Designing a minibinder against a YqcC-like protein

The target, a YqcC-like domain-containing protein from Chromatiales (possibly a single domain of it): MPEDYQELSRHLQRLEEELLAVGWWSDTPPDDHAMASTAPFCHDRMDFHQWLQWVLIPGFERLIEQQSALPKECAIAPMAEMAWREEDPVRVRNLVRILRDIDRQVSDP

The starting design, a 68-residue minibinder: MSLDELVARALTASMELGPGGQSPAIRRALLAIIRARSEEEAERVLRELEREHPRDYEEMKEVFYRDR

Backbone model:
């Protein structure tokens, strides 16, 4: 169990480093409500990289810290491939590789 | 249900629904649970979602309370 958590923690660190490298790491969390507006079509949606930074990474880190059970199934890489299908492939390929490693670590530890 | 379990369920539900496939109310609730600092805070988020957005709550609970 501790070794499995350590491997996942390493992948989460890799993910953070790559998000930083491609310019997709922000100092400011996405607002649950728009800062100046609640207009639904503006920024109600969280971009996929924001979801990784503000939901996925902290969520897994909390489970690791608390030694809680991890999800039994994890398929983040397919979601990334869909979300980033129109992005520059060079920009996102390392991100997708890291997400495949996370999927594998969580789904088949 | 403990805070740890509530957080685990919220993370799982968020992954299963996907960031682009959930309503704003569901997304806000799941994020708030993941960031909650107490069991009471997380449970309050669920009660408020059920009260204020009952259709969204019904949709979210199908995934959130799924036994795994």
């Amino acid at each position: 169990m501790p070794e499995d958590y350590q491997e996942l923690s390493r992948h989460l660190q890799r993910l953070e480093e790559e998000l930083l490298a491609v310019g997709w790491w922000s100092d400011t969390p996405p607002d649950d409500h728009a800062m100046a507006s609640t207009a639904p079509f503006c920024h109600d949606r969280m971009d996929f990289h924001q979801w990784l930074q503000w939901v996925l990474i902290p969520g897994f880190e909390r489970l690791i810290e608390q030694q809680s059970a991890l999800p039994k199934e994890c398929a983040i890489a397919p979601m990334a491939e869909m979300a980033w299908r129109e992005e520059d492939p060079v920009r996102v390929r390392n991100l997708v590789r890291i997400l495949r490693d996370i999927d594998r670590q969580v789904s088949d530890p | 249900m403990s805070l740890d379990e509530l957080v685990a369920r919220a993370l799982t539900a968020s992954m299963e629904l996907g960031p682009g496939g959930q309503s704003p109310a569901i997304r806000r609730a799941l994020l708030a649970i993941i960031r909650a600092r107490s069991e009471e805070e997380a449970e309050r988020v669920l009660r408020e979602l059920e009260r204020e957005h009952p259709r969204d709550y019904e949709e979210m609970k199908e995934v959130f309370y799924r036994d795994r």

The site is a largely hydrophobic surface formed by the target's Phe48, Trp51, Leu56, Gly59, Phe60, Leu63, Pro71 and Ile76, bordered by the more polar Asp44, Arg45, Arg62 and Gln66. The binder lays its first helix across it, with further contacts from the next loop, the second helix and the tail. All structures and binding outcomes here are computed, and none is an experimental measurement. Each design is compared with the parent, meaning the best design up to that point, and substitutions always refer to the binder.

1. A8P/M15Y/R68N gives much lower predicted affinity. In the parent, Ala8 rests on the target's Leu63, Met15 lies among its Trp51, Leu56, Phe60, Pro71 and Ile76, and the backbone of Arg68 hydrogen bonds to its Lys72. The variant cannot be placed reliably, so its contacts are unknown. Proline could disrupt the first helix and tyrosine could crowd the pocket, but their effects cannot be separated.

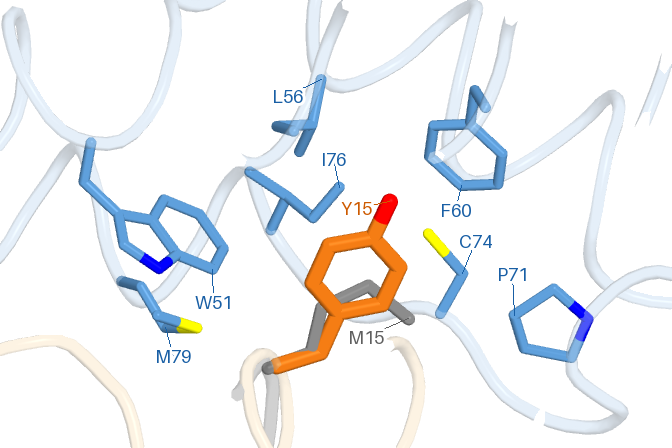
M15Y near the target's Trp51, Leu56, Phe60 and Ile76, with the old side chain gray, the new one orange and target residues blue. These views use one predicted model apiece and draw its polar contacts as dashes; a bond that most other predictions lack is treated as absent in the text.

2. P24V leaves predicted affinity about the same. Pro24, early in the second helix, packs against the target's Asp44, whereas valine only grazes its Met35 and Ala36. The Asp44 contact seems dispensable, and the parent stays.

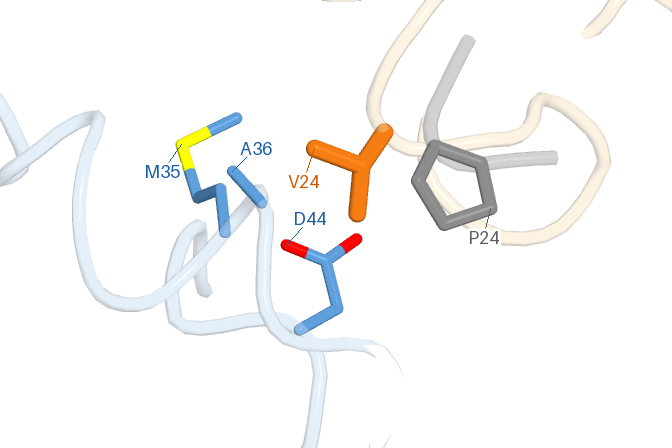
P24V with the target's Met35, Ala36 and Asp44.

3. With M60L, predicted affinity is essentially unchanged. Neither methionine nor leucine at this position in the fourth helix makes lasting contact with the target, so a neutral result is unsurprising. Met60 is kept.

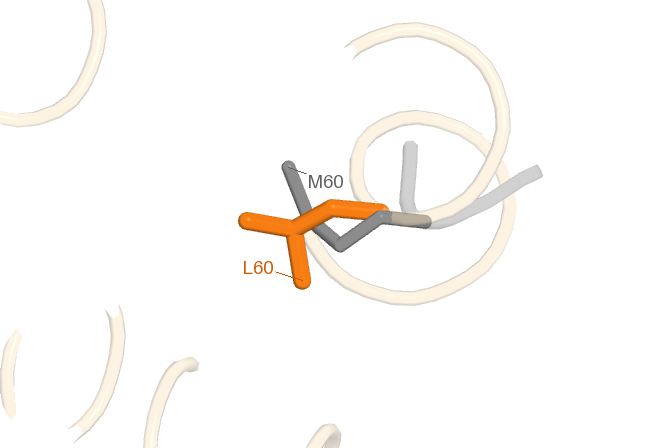
M60L, with no target residue close enough to draw.

4. Predicted affinity is much higher for Q22M/L31R, which becomes the parent. Gln22, in the loop after the first helix, has no consistent contact, while methionine packs against the target's Trp51. In the second helix, Leu31 only brushes the target's Trp54, while arginine packs against it. Both long side chains suit an aromatic surface, and either or both could be responsible. The binder's Val7, Leu11 and Ile34 also gain contacts, although Ser14 loses its hydrogen bond to the target's Trp51 and Pro24 leaves its Asp44.

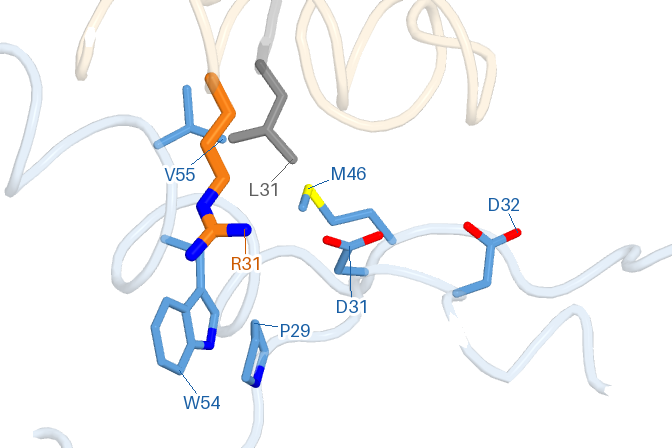
L31R with the target's Asp31, Met46, Trp54 and Val55.

5. R35K makes no appreciable difference to predicted affinity. Arginine and lysine are both positive, and both sit at the fringe of the target's Arg62. The binder's Arg31 picks up packing with the target's Val55, without evident benefit, and the substitution is not kept.

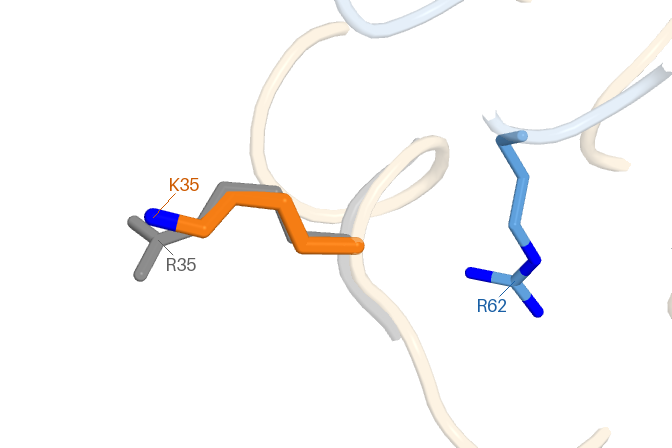
R35K beside the target's Arg62.

6. D4E yields higher predicted affinity and is carried forward. Asp4, near the start of the first helix, packs against the target's Gln66 and hydrogen bonds to its Ser68; glutamate keeps only the packing. The binder's Pro24 regains its contact, while Val7 and Leu11 give up some of theirs. These changes do not explain the gain, though glutamate's greater preference for helices may contribute.

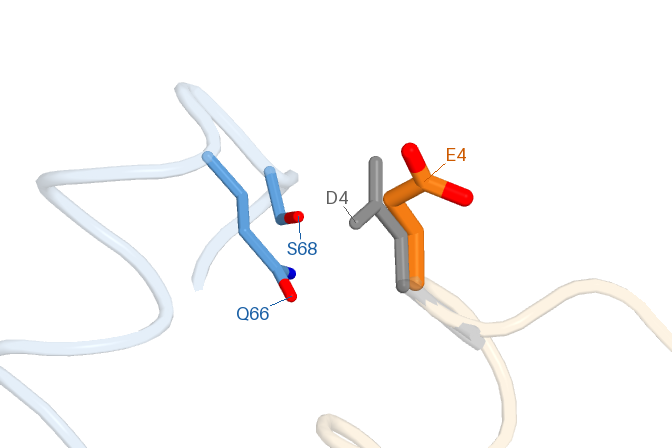
D4E with the target's Gln66 and Ser68.

7. For P19V/R28Y/I34S, predicted affinity is far lower. Pro19 packs against the target's Met46, Phe48 and Trp51, and valine fails to reach Met46. Arg28 lies against the target's Asp31, a contact tyrosine does not hold. Ile34 packs on the target's Gly59 and hydrogen bonds through its backbone to Arg62, while serine is left with glancing contacts. The binder's Met15 also comes away from the target's Leu56 and Phe60. All three positions lose something, so the blame cannot be assigned.

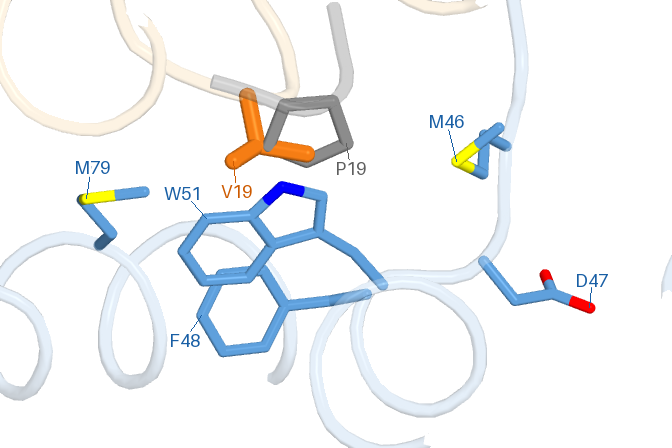
P19V with the target's Met46, Phe48 and Trp51.

8. M15F sends predicted affinity much lower. Phenylalanine touches the same target residues as Met15 and adds Cys74, but the binder's Leu11 loses the target's Leu56, and Glu4 loses its Gln66. A likely reading is that flexible methionine molds to the pocket, whereas a rigid ring displaces the helix. Touching more residues need not mean fitting better.

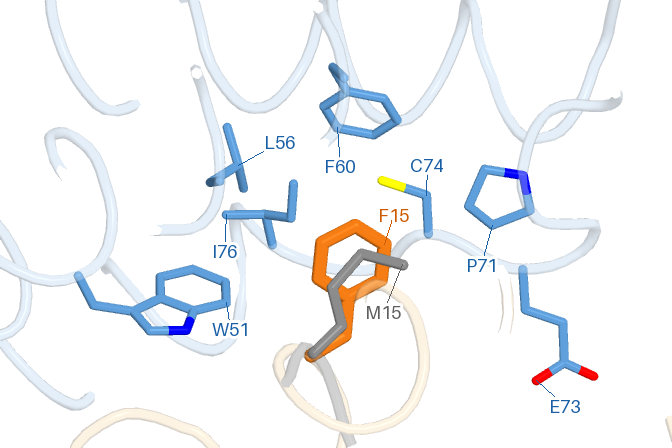
M15F among the target's Trp51, Leu56, Phe60, Pro71, Cys74 and Ile76.

9. Predicted affinity is higher with A8L, making this the new parent. Ala8, in the first helix, by now hardly reaches the target's Leu63. Leucine packs against it and extends to the target's Ala69, Leu70 and Pro71, and the binder's Val7 regains Leu63. The larger aliphatic side chain appears to fill hydrophobic space that alanine leaves empty.

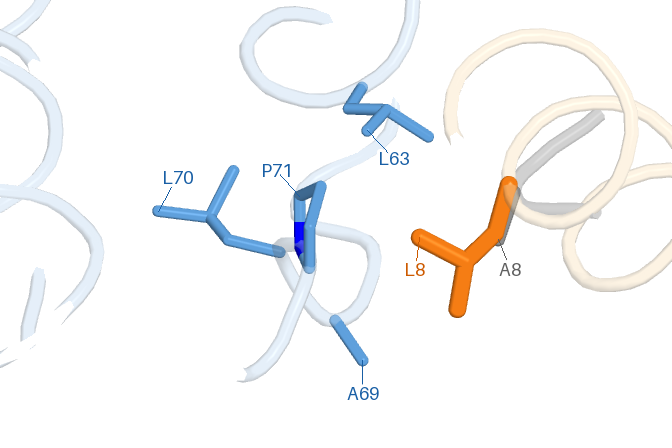
A8L with the target's Leu63, Ala69, Leu70 and Pro71.

10. G18A results in lower predicted affinity. Glycine and alanine both just skim the target's Met79, but nearby contacts disappear: the binder's Met15 loses the target's Phe60, Pro19 loses its Met46, and Met22 loses a backbone hydrogen bond to its Arg45. Position 18 lies in the loop after the first helix, which may need glycine's backbone freedom to take the shape that fits.

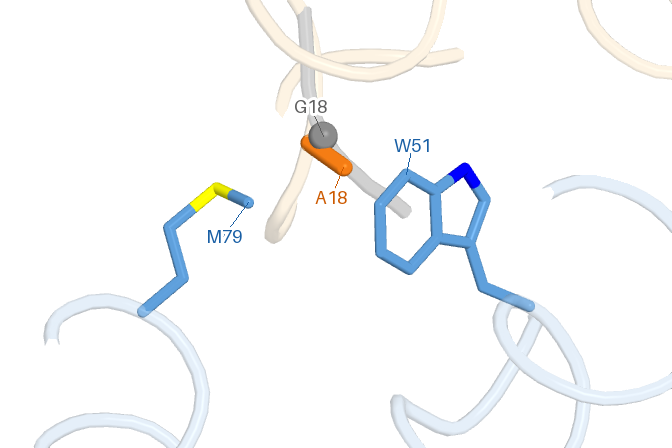
G18A near the target's Trp51 and Met79.

11. L11Y/S14V has much lower predicted affinity. Leu11 sits on the target's Leu56, Gly59, Phe60 and Leu63; tyrosine keeps these, reaches Pro71 and hydrogen bonds to the Leu56 backbone. Valine packs against the target's Trp51 and Val55, which Ser14 scarcely meets. Yet the binder's Val7, Met15 and Pro19 lose the target's Leu63, Trp51 and Met46, respectively. Extra bulk under the first helix may shift it, and valine is also a poor helix former, but neither substitution is tested alone.

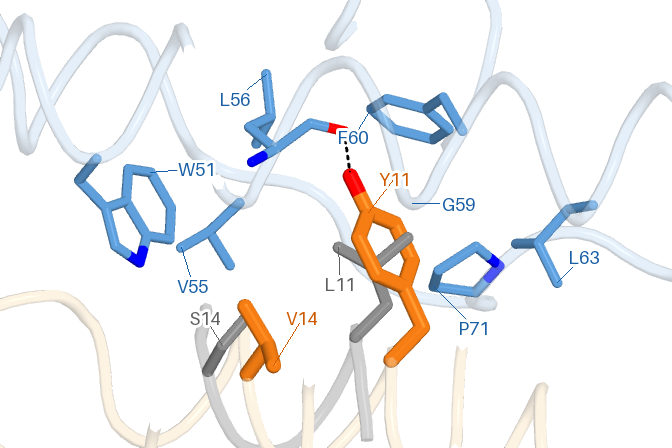
L11Y/S14V with the target's Trp51, Val55, Leu56, Gly59, Phe60 and Leu63.

12. With G18Q/S23N/P24A, predicted affinity is again lower. Gln18 packs against the target's Met79 more fully than glycine, Asn23 loses serine's faint contact with its Arg45, and Ala24 grazes its Asp44 where proline currently has no stable contact. The binder's Met15, Pro19 and Met22 lose the same contacts as in design 10. That points toward position 18, without clearing the other two substitutions.

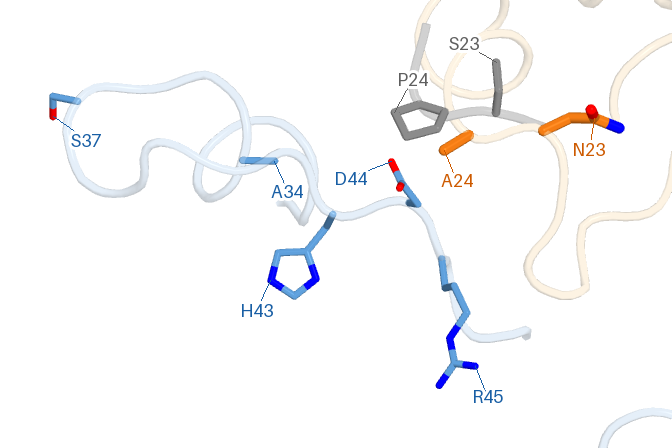
S23N/P24A near the target's His43, Asp44 and Arg45.

13. S14A/G20E/K61A brings higher predicted affinity and replaces the parent. Ala14, like serine, lightly touches the target's Trp51 and Val55. Glu20 keeps glycine's backbone hydrogen bond to the target's Arg45, and position 61 has no regular target contact either way. The gains appear elsewhere: the binder's Met15 reaches the target's Cys74, Met22 packs on its Val55, and the Arg35 backbone hydrogen bonds to its Arg62. Alanine may stabilize the first helix, and glutamate may suit the nearby positive charge, but no individual contribution is established.

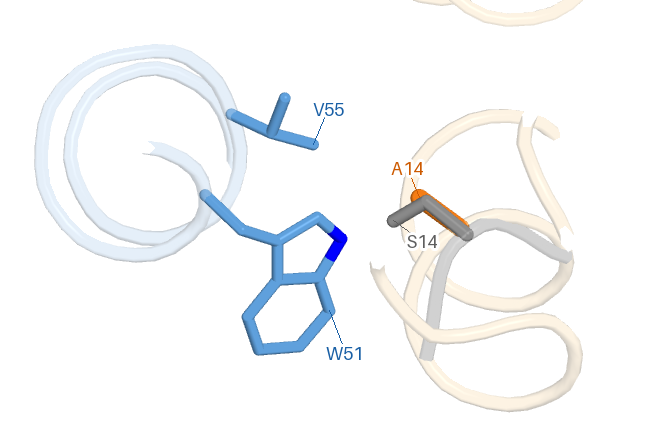
S14A beside the target's Trp51 and Val55.

14. Predicted affinity is far lower for G18V. Valine packs against the target's Phe48 and Trp51, where glycine only skirts Trp51 and Met79. The binder's Pro19 trades the target's Met46 for Met79, while Leu11 loses its Leu63 and Met15 its Cys74. Every replacement of Gly18 costs the contact between Pro19 and Met46, which suggests that a side chain here distorts the loop.

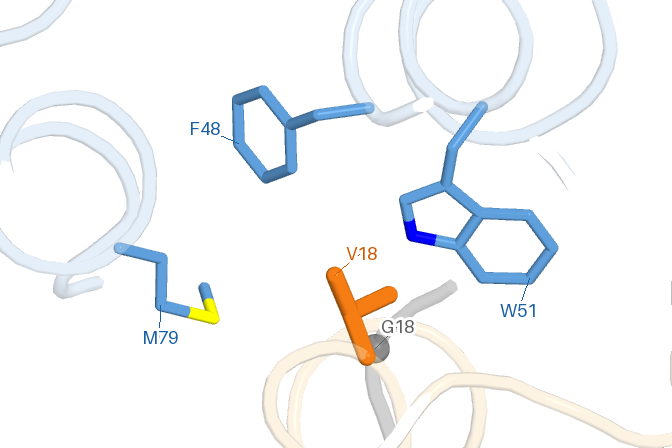
G18V with the target's Phe48, Trp51 and Met79.

15. L3D/M15F/E20G comes out with lower predicted affinity. Asp3 forms a salt bridge with the target's Arg62, which Leu3 hardly contacts. Phe15 adds the target's Trp51 to methionine's partners, and Gly20 lacks the backbone hydrogen bond that Glu20 makes to its Arg45. The binder's Leu11 loses the target's Leu56 and Leu63, echoing design 8. Phenylalanine is thus the main suspect, and the value of the salt bridge remains unknown.

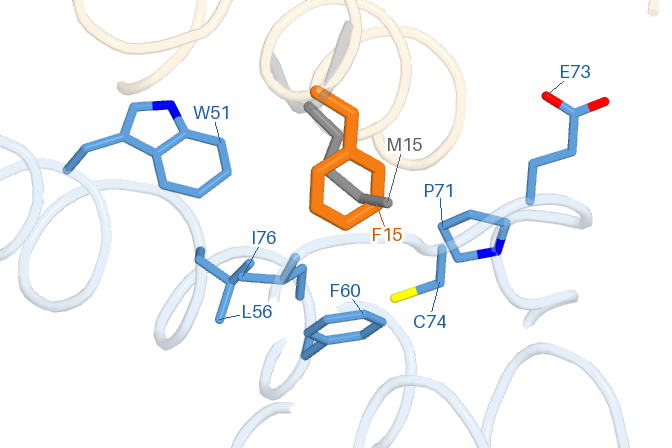
M15F with the target's Trp51, Leu56, Phe60, Pro71 and Ile76.

16. S23A leaves predicted affinity roughly level. Both side chains at this loop position make only marginal contact with the target's Arg45, so the hydroxyl seems to matter little. A new contact between the binder's Arg28 and the target's Asp32 brings no clear gain, and the parent is retained.

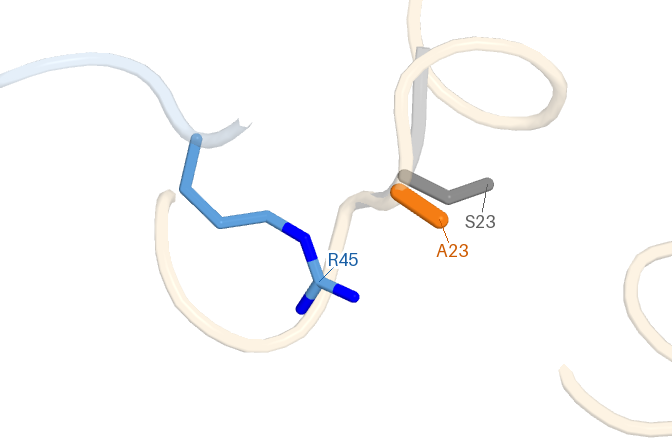
S23A near the target's Arg45.

The best overall is design 13, which carries D4E/A8L/S14A/G20E/Q22M/L31R/K61A. It has a confidently modelled interface and much higher predicted affinity than the start.

Its sequence: MSLEELVLRALTAAMELGPEGMSPAIRRALRAIIRARSEEEAERVLRELEREHPRDYEEMAEVFYRDR

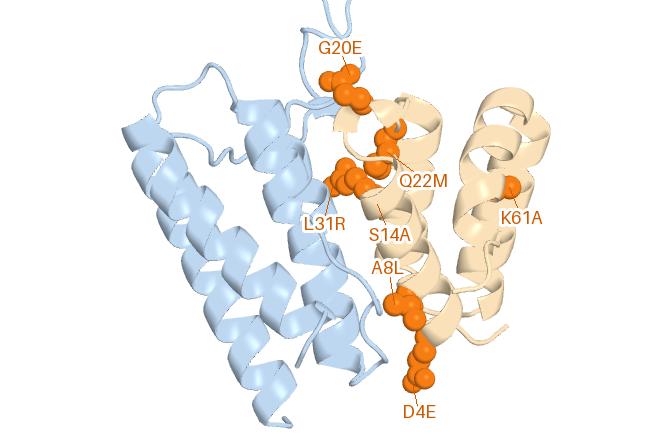
The final complex, with the target pale blue, the binder pale orange and side chains that differ from the start as orange spheres.

The predictions favor aliphatic or flexible hydrophobic side chains along the binder's first helix. Val7 and Leu8 cover the target's Leu63, with Leu8 extending to its Ala69, Leu70 and Pro71. Leu11 sits over the target's Leu56, Gly59 and Phe60, and Met15 fills the pocket toward its Cys74 and Ile76. Glutamate is preferred to aspartate at position 4, and the best design has a small residue at 14.

In the binder's loop, the models favor Gly18, followed by Pro19 against the target's Met46, Phe48 and Trp51. Met22 and Arg31 help as a pair: in the final model Met22 packs on the target's Val55, while Arg31 forms a salt bridge with the target's Asp31 and hydrogen bonds to its Trp54 backbone. The binder's Arg27 also pairs with that aspartate. Backbone hydrogen bonds run from binder position 20 to the target's Arg45, from 34 through 36 to its Arg62, and from 68 to its Lys72. The binder's Arg37 sits near the like-charged Arg62, a possible weakness left untested.

Binder positions 23, 24, 35 and 60 tolerate the modest changes tried. The predictions argue against a side chain at 18 or an aromatic ring at 15 and, less certainly, against proline at 8, extra bulk at 11 and 14, or a small polar residue at 34.